Scientist: The target is a stress-response A/B barrel domain-containing protein from Aspergillaceae: MQVTHIVLLQFNPDVTPMERQNIANKIKALREECLWPETSKPYIVSIKGGADVSVEGLQNGISHAFVFVFENIEHRDYFVKSDPAHLLLLQGVKSSLAKVQVVDFVDGEVA

The starting binder is a nanobody, numbered sequentially rather than by an antibody scheme: QVQLQESGGGLVQPGGSLRLSCAASGLTLSKYHASWYRQAPGKERELVATTLPRSGSTQYADSVKGRFTISRDNAKNTVSLQMNSLKPEDTAVYYCNLHRERSGRLQEYWGQGTQVTVSS

The two are predicted to dock like this:
């Protein structure tokens, strides 16, 4: 069953708009850079994301969101725990982020 | 019994070079991601370089791109890290790591580490 992986983030105040765009580009590039070990092919179904454009005032400091779709739990687990492209991105950007929230779900699984 | 043995560390001047080697036994290297990590005193362990099992594709931390080169020799079951233009910031214990994931199970092995010291 597909897994939806939601990343909500807030940049530190000193991160410039150009740096924010660069980081966002790197996150979206993971679609092509994250390769499955046995096939050496991309395994992330999709990545969508961008700056918050909500109008309700409920973003609670979050400025950007990224939504990943994985074909299954095994792919999501590999991405989070082991994928070197993902790990290198996290290592390089962690000092630029003031807040990160992550929620994962399988569509229709509510209890 | 799986064992990873690093070698090639030492003391070097800034701008110098070192070549680290990791000899693996008890497994078939070609089936694993091969990576080098490093850890400086008081800091978290960080990924430095990795090479993928099938394609041989390489990935590097931004801090070492253009200076470090990871390579593997599957026939000799060894992974190497050529480190050029070394800086004091590269001072750390360097660890060889091999991993793969099958059916949701991570198989991961670490070496004991080799010290690299870059000082003027």
């Amino acid at each position: 069953m597909q897994v939806t992986h939601i990343v909500l983030l807030q940049f530190n105040p000193d991160v410039t708009p150009m740096e924010r765009q660069n980081i966002a580009n790197k996150i979206k590039a993971l679609r092509e850079e994250c390769l499955w070990p046995e096939t050496s092919k991309p395994y992330i179904v999709s990545i969508k994301g961008g700056a918050d454009v909500s109008v309700e005032g409920l973003q609670n400091g979050i400025s950007h969101a990224f939504v990943f779709v994985f074909e299954n739990i095994e792919h999501r687990d590999y991405f989070v725990k082991s994928d070197p492209a993902h790990l290198l991105l996290l290592q390089g950007v962690k000092s630029s982020l003031a807040k990160v929230q992550v929620v994962d779900f399988v569509d229709g699984e509510v209890a | 019994q799986v064992q990873l043995q690093e070698s090639g560390g030492g003391l070097v001047q800034p701008g110098g070079s070192l070549r680290l080697s990791c000899a693996a036994s008890g497994l078939t290297l070609s089936k694993y991601h091969a990576s080098w990590y490093r850890q400086a005193p008081g800091k978290e362990r960080e990924l430095v370089a990795t090479t993928l099992p099938r394609s041989g594709s390489t990935q590097y931390a931004d801090s070492v791109k253009g200076r470090f080169t990871i390579s593997r020799d599957n026939a000799k079951n060894t992974v190497s890290l050529q480190m050029n233009s070394l800086k004091p910031e590269d001072t750390a214990v360097y660890y060889c790591n091999l991993h793969r994931e099958r059916s949701g199970r991570l198989q991961e092995y670490w070496g004991q580490g080799t010290q690299v010291t870059v000082s003027s």

How does it sit?

Colleague: All structures and binding effects here are computed, not measured. The nanobody's CDRs cover the target's Leu35–Glu38 loop and helical residues Tyr78, Pro84 and Ala85. Its framework reaches target Leu88 and Gln91, with salt bridges from binder Glu44 to Lys94 and binder Asp62 to Lys26. Each trial alters the parent, meaning the best design so far.

Scientist: In CDR2, Leu52 rests against target Leu35. How would you characterise the outcome of L52Y?

Colleague: Predicted binding improves, making this the parent. Tyrosine keeps the Leu35 contact and hydrogen-bonds to the backbone of target Glu33, although binder His33 loses its bond to target Tyr78. A broad ring with a polar tip may fit this spot better.

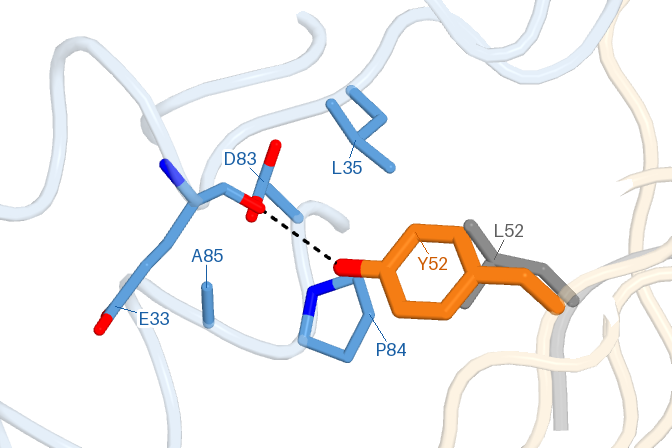
L52Y near target Glu33, Leu35 and Pro84, with the old side chain gray, the new one orange and target residues blue. Dashes in these pictures mark polar contacts in a single prediction; the discussion ignores those that don't recur across predictions.

Scientist: Next door, Pro53 only grazes target Pro37 and Ser40. How does P53Y fare against the parent?

Colleague: It fares worse in the prediction. No reliable pose emerges, so there are no contacts to interpret. Proline's rigidity may help shape CDR2.

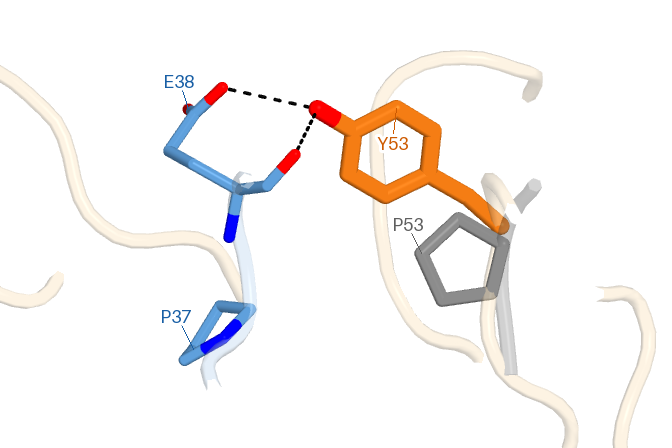
P53Y with target Pro37 and Glu38.

Scientist: Thr50, also in CDR2, lies against target Pro84. Verdict on T50M?

Colleague: Strongly beneficial, as modelled, and it joins L52Y in the parent. Methionine still meets Pro84, binder Tyr52 now does too, and binder His33 regains its bond to target Tyr78. Binder Tyr52 and Arg54 lose their bonds to the target backbone, and binder Leu47 leaves Pro84. The longer, nonpolar chain probably fills the space around that proline better.

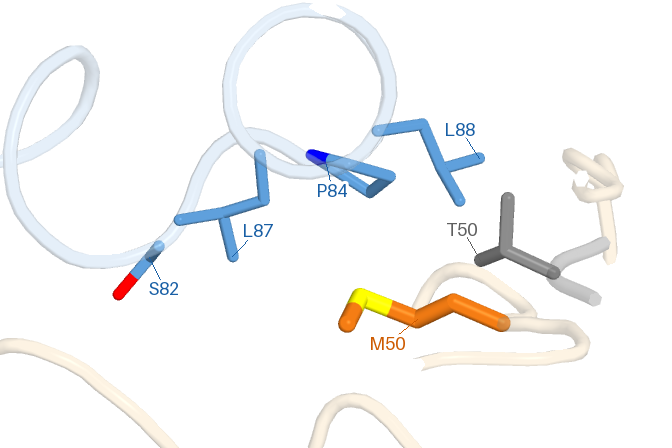
T50M with target Ser82, Pro84, Leu87 and Leu88.

Scientist: Tyr52 now spans target Leu35 and Pro84. Should Y52M be avoided?

Colleague: Yes, predicted binding drops sharply. Methionine trades those partners for target Pro37. Binder His33 loses Pro84, and binder His99 loses a bond to the backbone of target Ser82. A flexible chain seems a poor substitute for the ring.

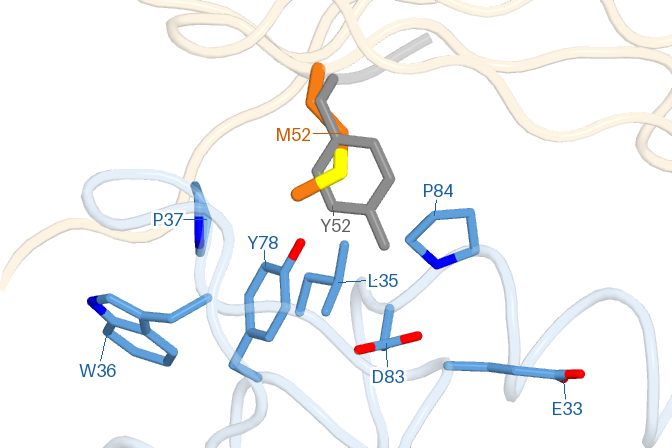
Y52M with target Leu35, Pro37 and Pro84.

Scientist: In this parent, Pro53 sits against target Pro37. Is binding lower or higher after P53L?

Colleague: Much lower, by prediction, and the pose is uncertain. As with tyrosine, added bulk or lost backbone constraint could be responsible.

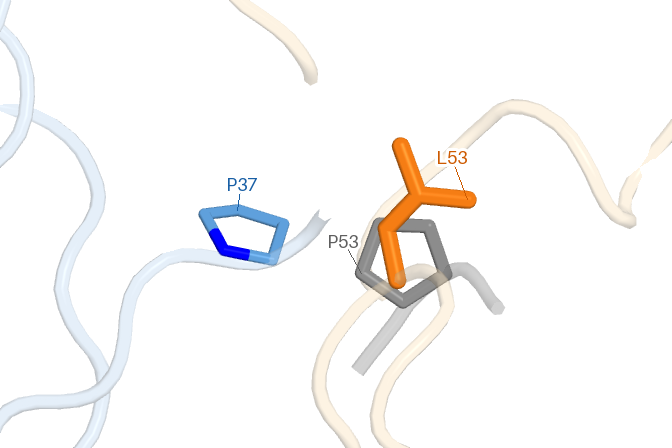
P53L laid onto the earlier design's pose, beside target Pro37.

Scientist: In CDR3, Leu106 just brushes target Lys81 and Ser82. What is the outcome of L106R?

Colleague: Predicted binding is impaired. Arginine hydrogen-bonds to the Lys81 backbone, but bringing a positive charge near a lysine may cost more than that bond returns.

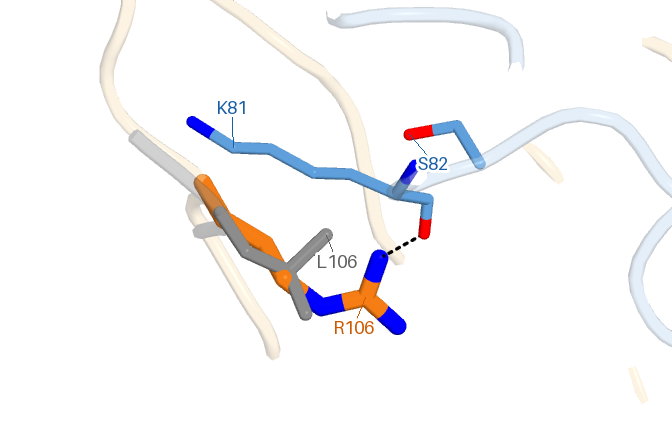
L106R with target Lys81 and Ser82.

Scientist: Arg54 in CDR2 makes only light contact with target Glu38. How does R54N compare with the parent?

Colleague: About equally in the model, so the parent keeps arginine. Asparagine bonds to the backbone of target Pro37, perhaps exchanging one modest interaction for another.

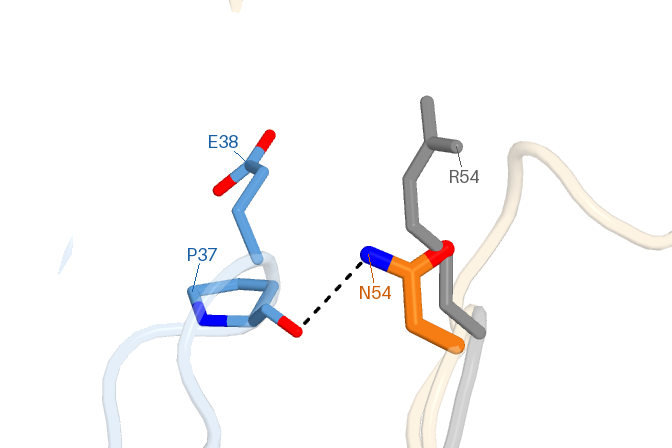
R54N with target Pro37 and Glu38.

Scientist: Glu101 in CDR3 touches target Asp77 and Lys81, with its charge close to the aspartate's. Your verdict on E101I?

Colleague: Predicted to be beneficial, and carried forward with L52Y/T50M. Isoleucine nestles against target Tyr78, Lys81 and Ser82. It likely removes repulsion while offering a nonpolar surface to the tyrosine ring and the lysine's carbon chain.

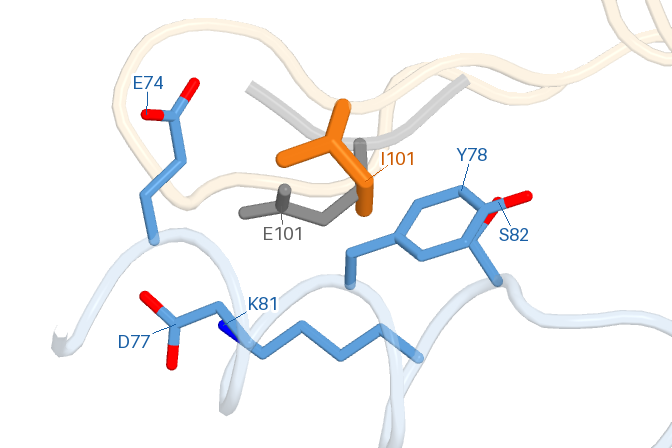
E101I with target Asp77, Tyr78, Lys81 and Ser82.

Scientist: The binder's His33, in CDR1, hydrogen-bonds to target Tyr78 and lies against both it and Pro84. Is H33T one to avoid?

Colleague: Yes, computed binding falls steeply. Threonine scarcely reaches target Pro37 and Pro84, and the pose shifts. Binder His99 takes over the Tyr78 bond, but binder Tyr52 and Gln59 come off Pro84. Threonine is probably too short to bridge the site.

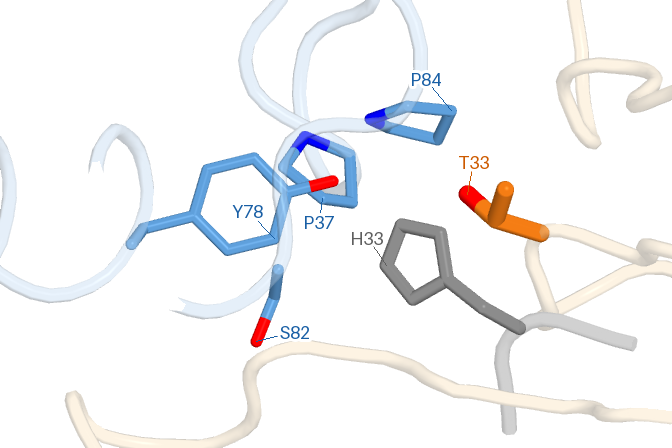
H33T with target Pro37, Tyr78 and Pro84.

Scientist: H33F replaces that same histidine between target Tyr78 and Pro84. Lower or higher binding?

Colleague: Far lower, as predicted. Phenylalanine contacts both, plus target Pro37, but its side chain cannot hydrogen-bond. Binder Pro53, His99 and Ile101 also lose contacts. The site appears to need histidine's combination of a compact ring and polar nitrogens.

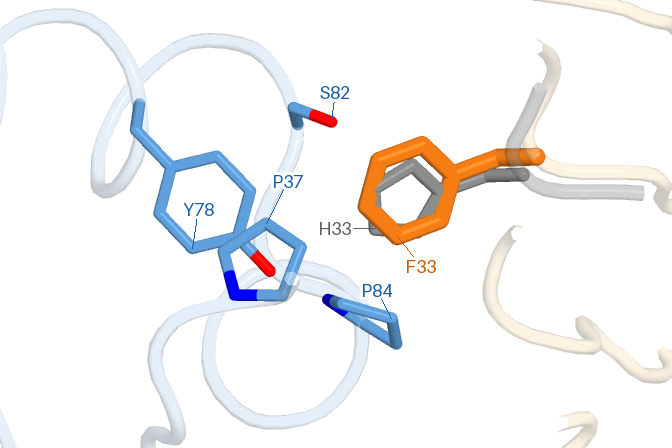
H33F with target Pro37, Tyr78 and Pro84.

Scientist: Gly104 in CDR3 bonds through its backbone to target Lys81. How would you characterise G104I?

Colleague: It impairs modelled binding. The bond survives, so the contacts don't explain the loss. Glycine may permit a loop shape that branched isoleucine resists.

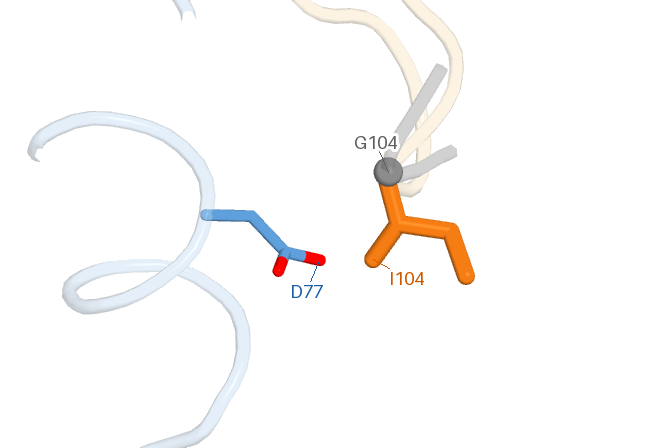
G104I with target Asp77.

Scientist: Back to Tyr52, lying across target Leu35 and Pro84. How does Y52S fare?

Colleague: Worse, the prediction says. Serine makes only glancing contact with target Tyr78, and binder His33, Pro53 and His99 each lose an interaction. A hydroxyl without the ring presumably leaves too much space unfilled.

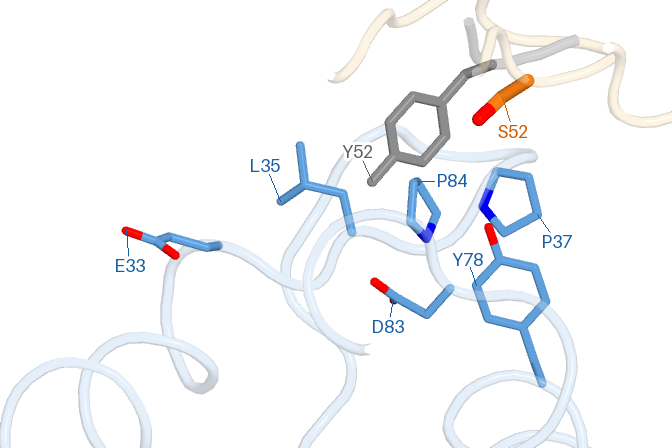
Y52S with target Leu35, Tyr78 and Pro84.

Scientist: Ile101 rests on target Tyr78, Lys81 and Ser82. Verdict on I101T?

Colleague: Detrimental, as computed. Threonine touches target Asp77 and hydrogen-bonds to Ser82, while binder His99 loses a bond to that serine. The new bond may merely displace an old one, at the price of nonpolar contact with target Tyr78.

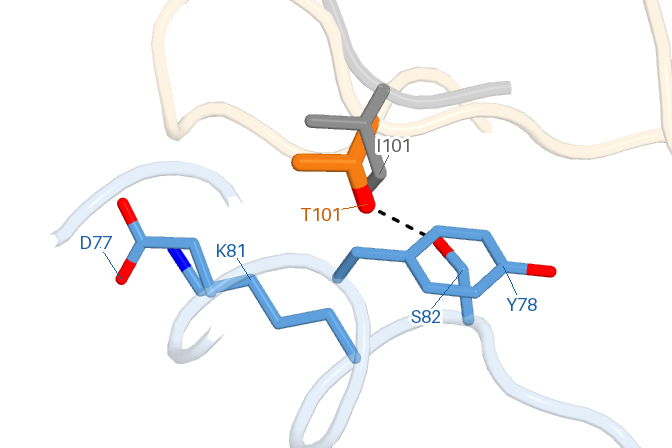
I101T with target Asp77, Tyr78, Lys81 and Ser82.

Scientist: Y52E changes the tyrosine that covers target Leu35 and Pro84. Should it be avoided?

Colleague: Yes, expected binding drops a long way. Glutamate keeps only Pro84, and binder His33, Pro53 and His99 suffer the same losses as with serine. A negative charge probably sits badly on this nonpolar patch, near target Glu33 and Asp83.

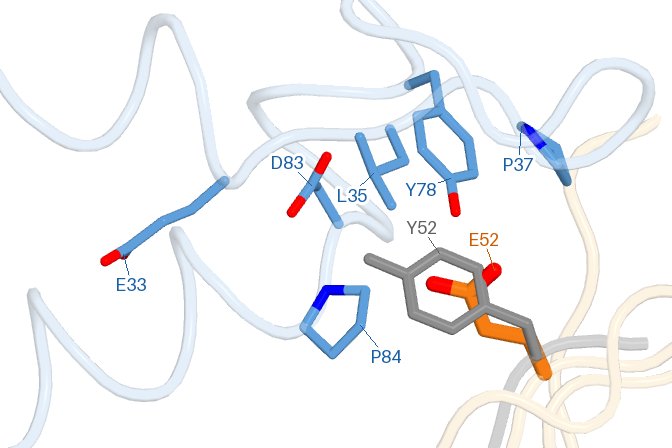
Y52E with target Glu33, Leu35, Asp83 and Pro84.

Scientist: Y52F removes just the hydroxyl from the ring on target Leu35 and Pro84. Is binding lower or higher?

Colleague: Predicted to be lower. Phenylalanine keeps both contacts and adds target Pro37, yet binder His33 leaves Pro84 and binder His99 loses its bond to the target's Ser82 backbone. Tyrosine shows no hydrogen bond to the target in this parent, so the hydroxyl may help indirectly, by positioning the ring.

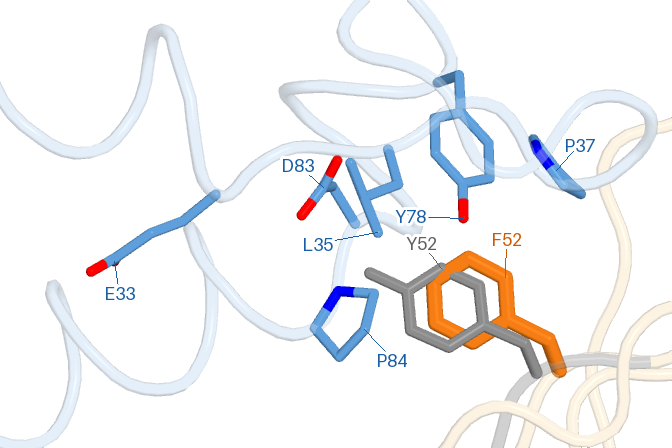
Y52F with target Leu35, Pro37 and Pro84.

Scientist: Gln59 in CDR2 leans on target Pro84. What outcome does Q59L have?

Colleague: Predicted binding is essentially unchanged, so glutamine stays. Leucine touches target Pro84, Ala85 and Leu88, and binder Tyr52 gains target Pro37. The contacts don't reveal why the extra packing brings no benefit.

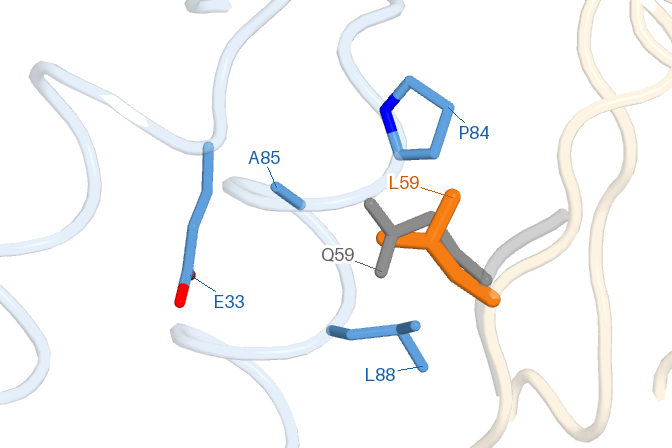
Q59L with target Pro84, Ala85 and Leu88.

Scientist: His99 in CDR3 sits against target Ser82, hydrogen-bonding to its side chain and backbone. How does H99T fare?

Colleague: Far worse in the model. Threonine has no lasting contact with the target, and binder Ile101 also slips off Ser82. Histidine's reach and polar ring probably anchor this part of CDR3.

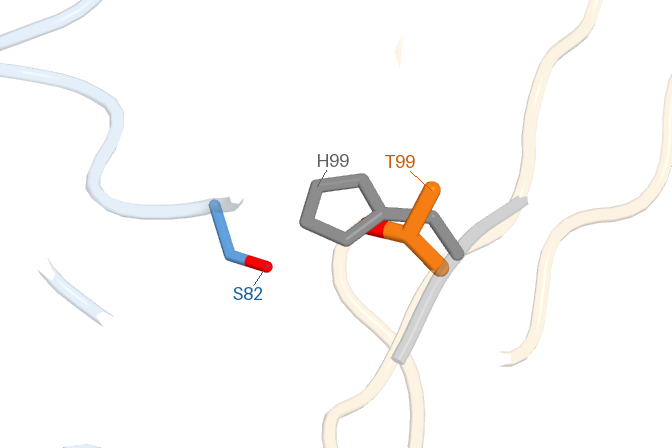
H99T with target Ser82.

Scientist: Which design is best overall?

Colleague: The one carrying the mutations T50M/L52Y/E101I. It has a confidently modelled interface and is predicted to bind far better than the start: QVQLQESGGGLVQPGGSLRLSCAASGLTLSKYHASWYRQAPGKERELVAMTYPRSGSTQYADSVKGRFTISRDNAKNTVSLQMNSLKPEDTAVYYCNLHRIRSGRLQEYWGQGTQVTVSS

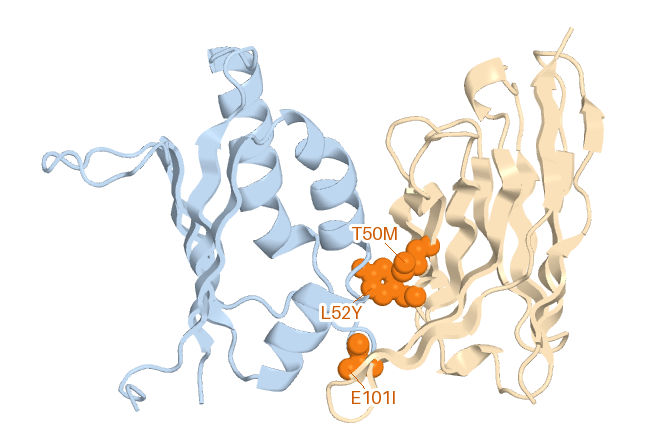
The final complex, with the target pale blue, the binder pale orange and side chains that differ from the start as orange spheres.

Scientist: So what does this target want from a binder?

Colleague: The predictions favor close packing around target Tyr78 and Pro84, secured by well-placed hydrogen bonds. On the binder, that means His33 bonding to target Tyr78, His99 holding target Ser82, long nonpolar Met50 on Pro84, and Tyr52, hydroxyl included, across target Leu35 and Pro84. Position 101 prefers nonpolar isoleucine to an acidic or small polar residue. Binder Pro53 and Gly104 are best kept, possibly for loop shape, while positions 54 and 59 tolerate the replacements tried. Framework Glu44 and Leu47 retain contacts with the target's Leu88–Lys94 stretch, though their contribution is untested.

The predictions argue against shortening either histidine, putting phenylalanine at binder position 33, losing the tyrosine at 52, adding bulk at 53 or 104, and placing like charges beside target Asp77 or Lys81. They favor a new contact mainly when the interactions that anchor the interface survive.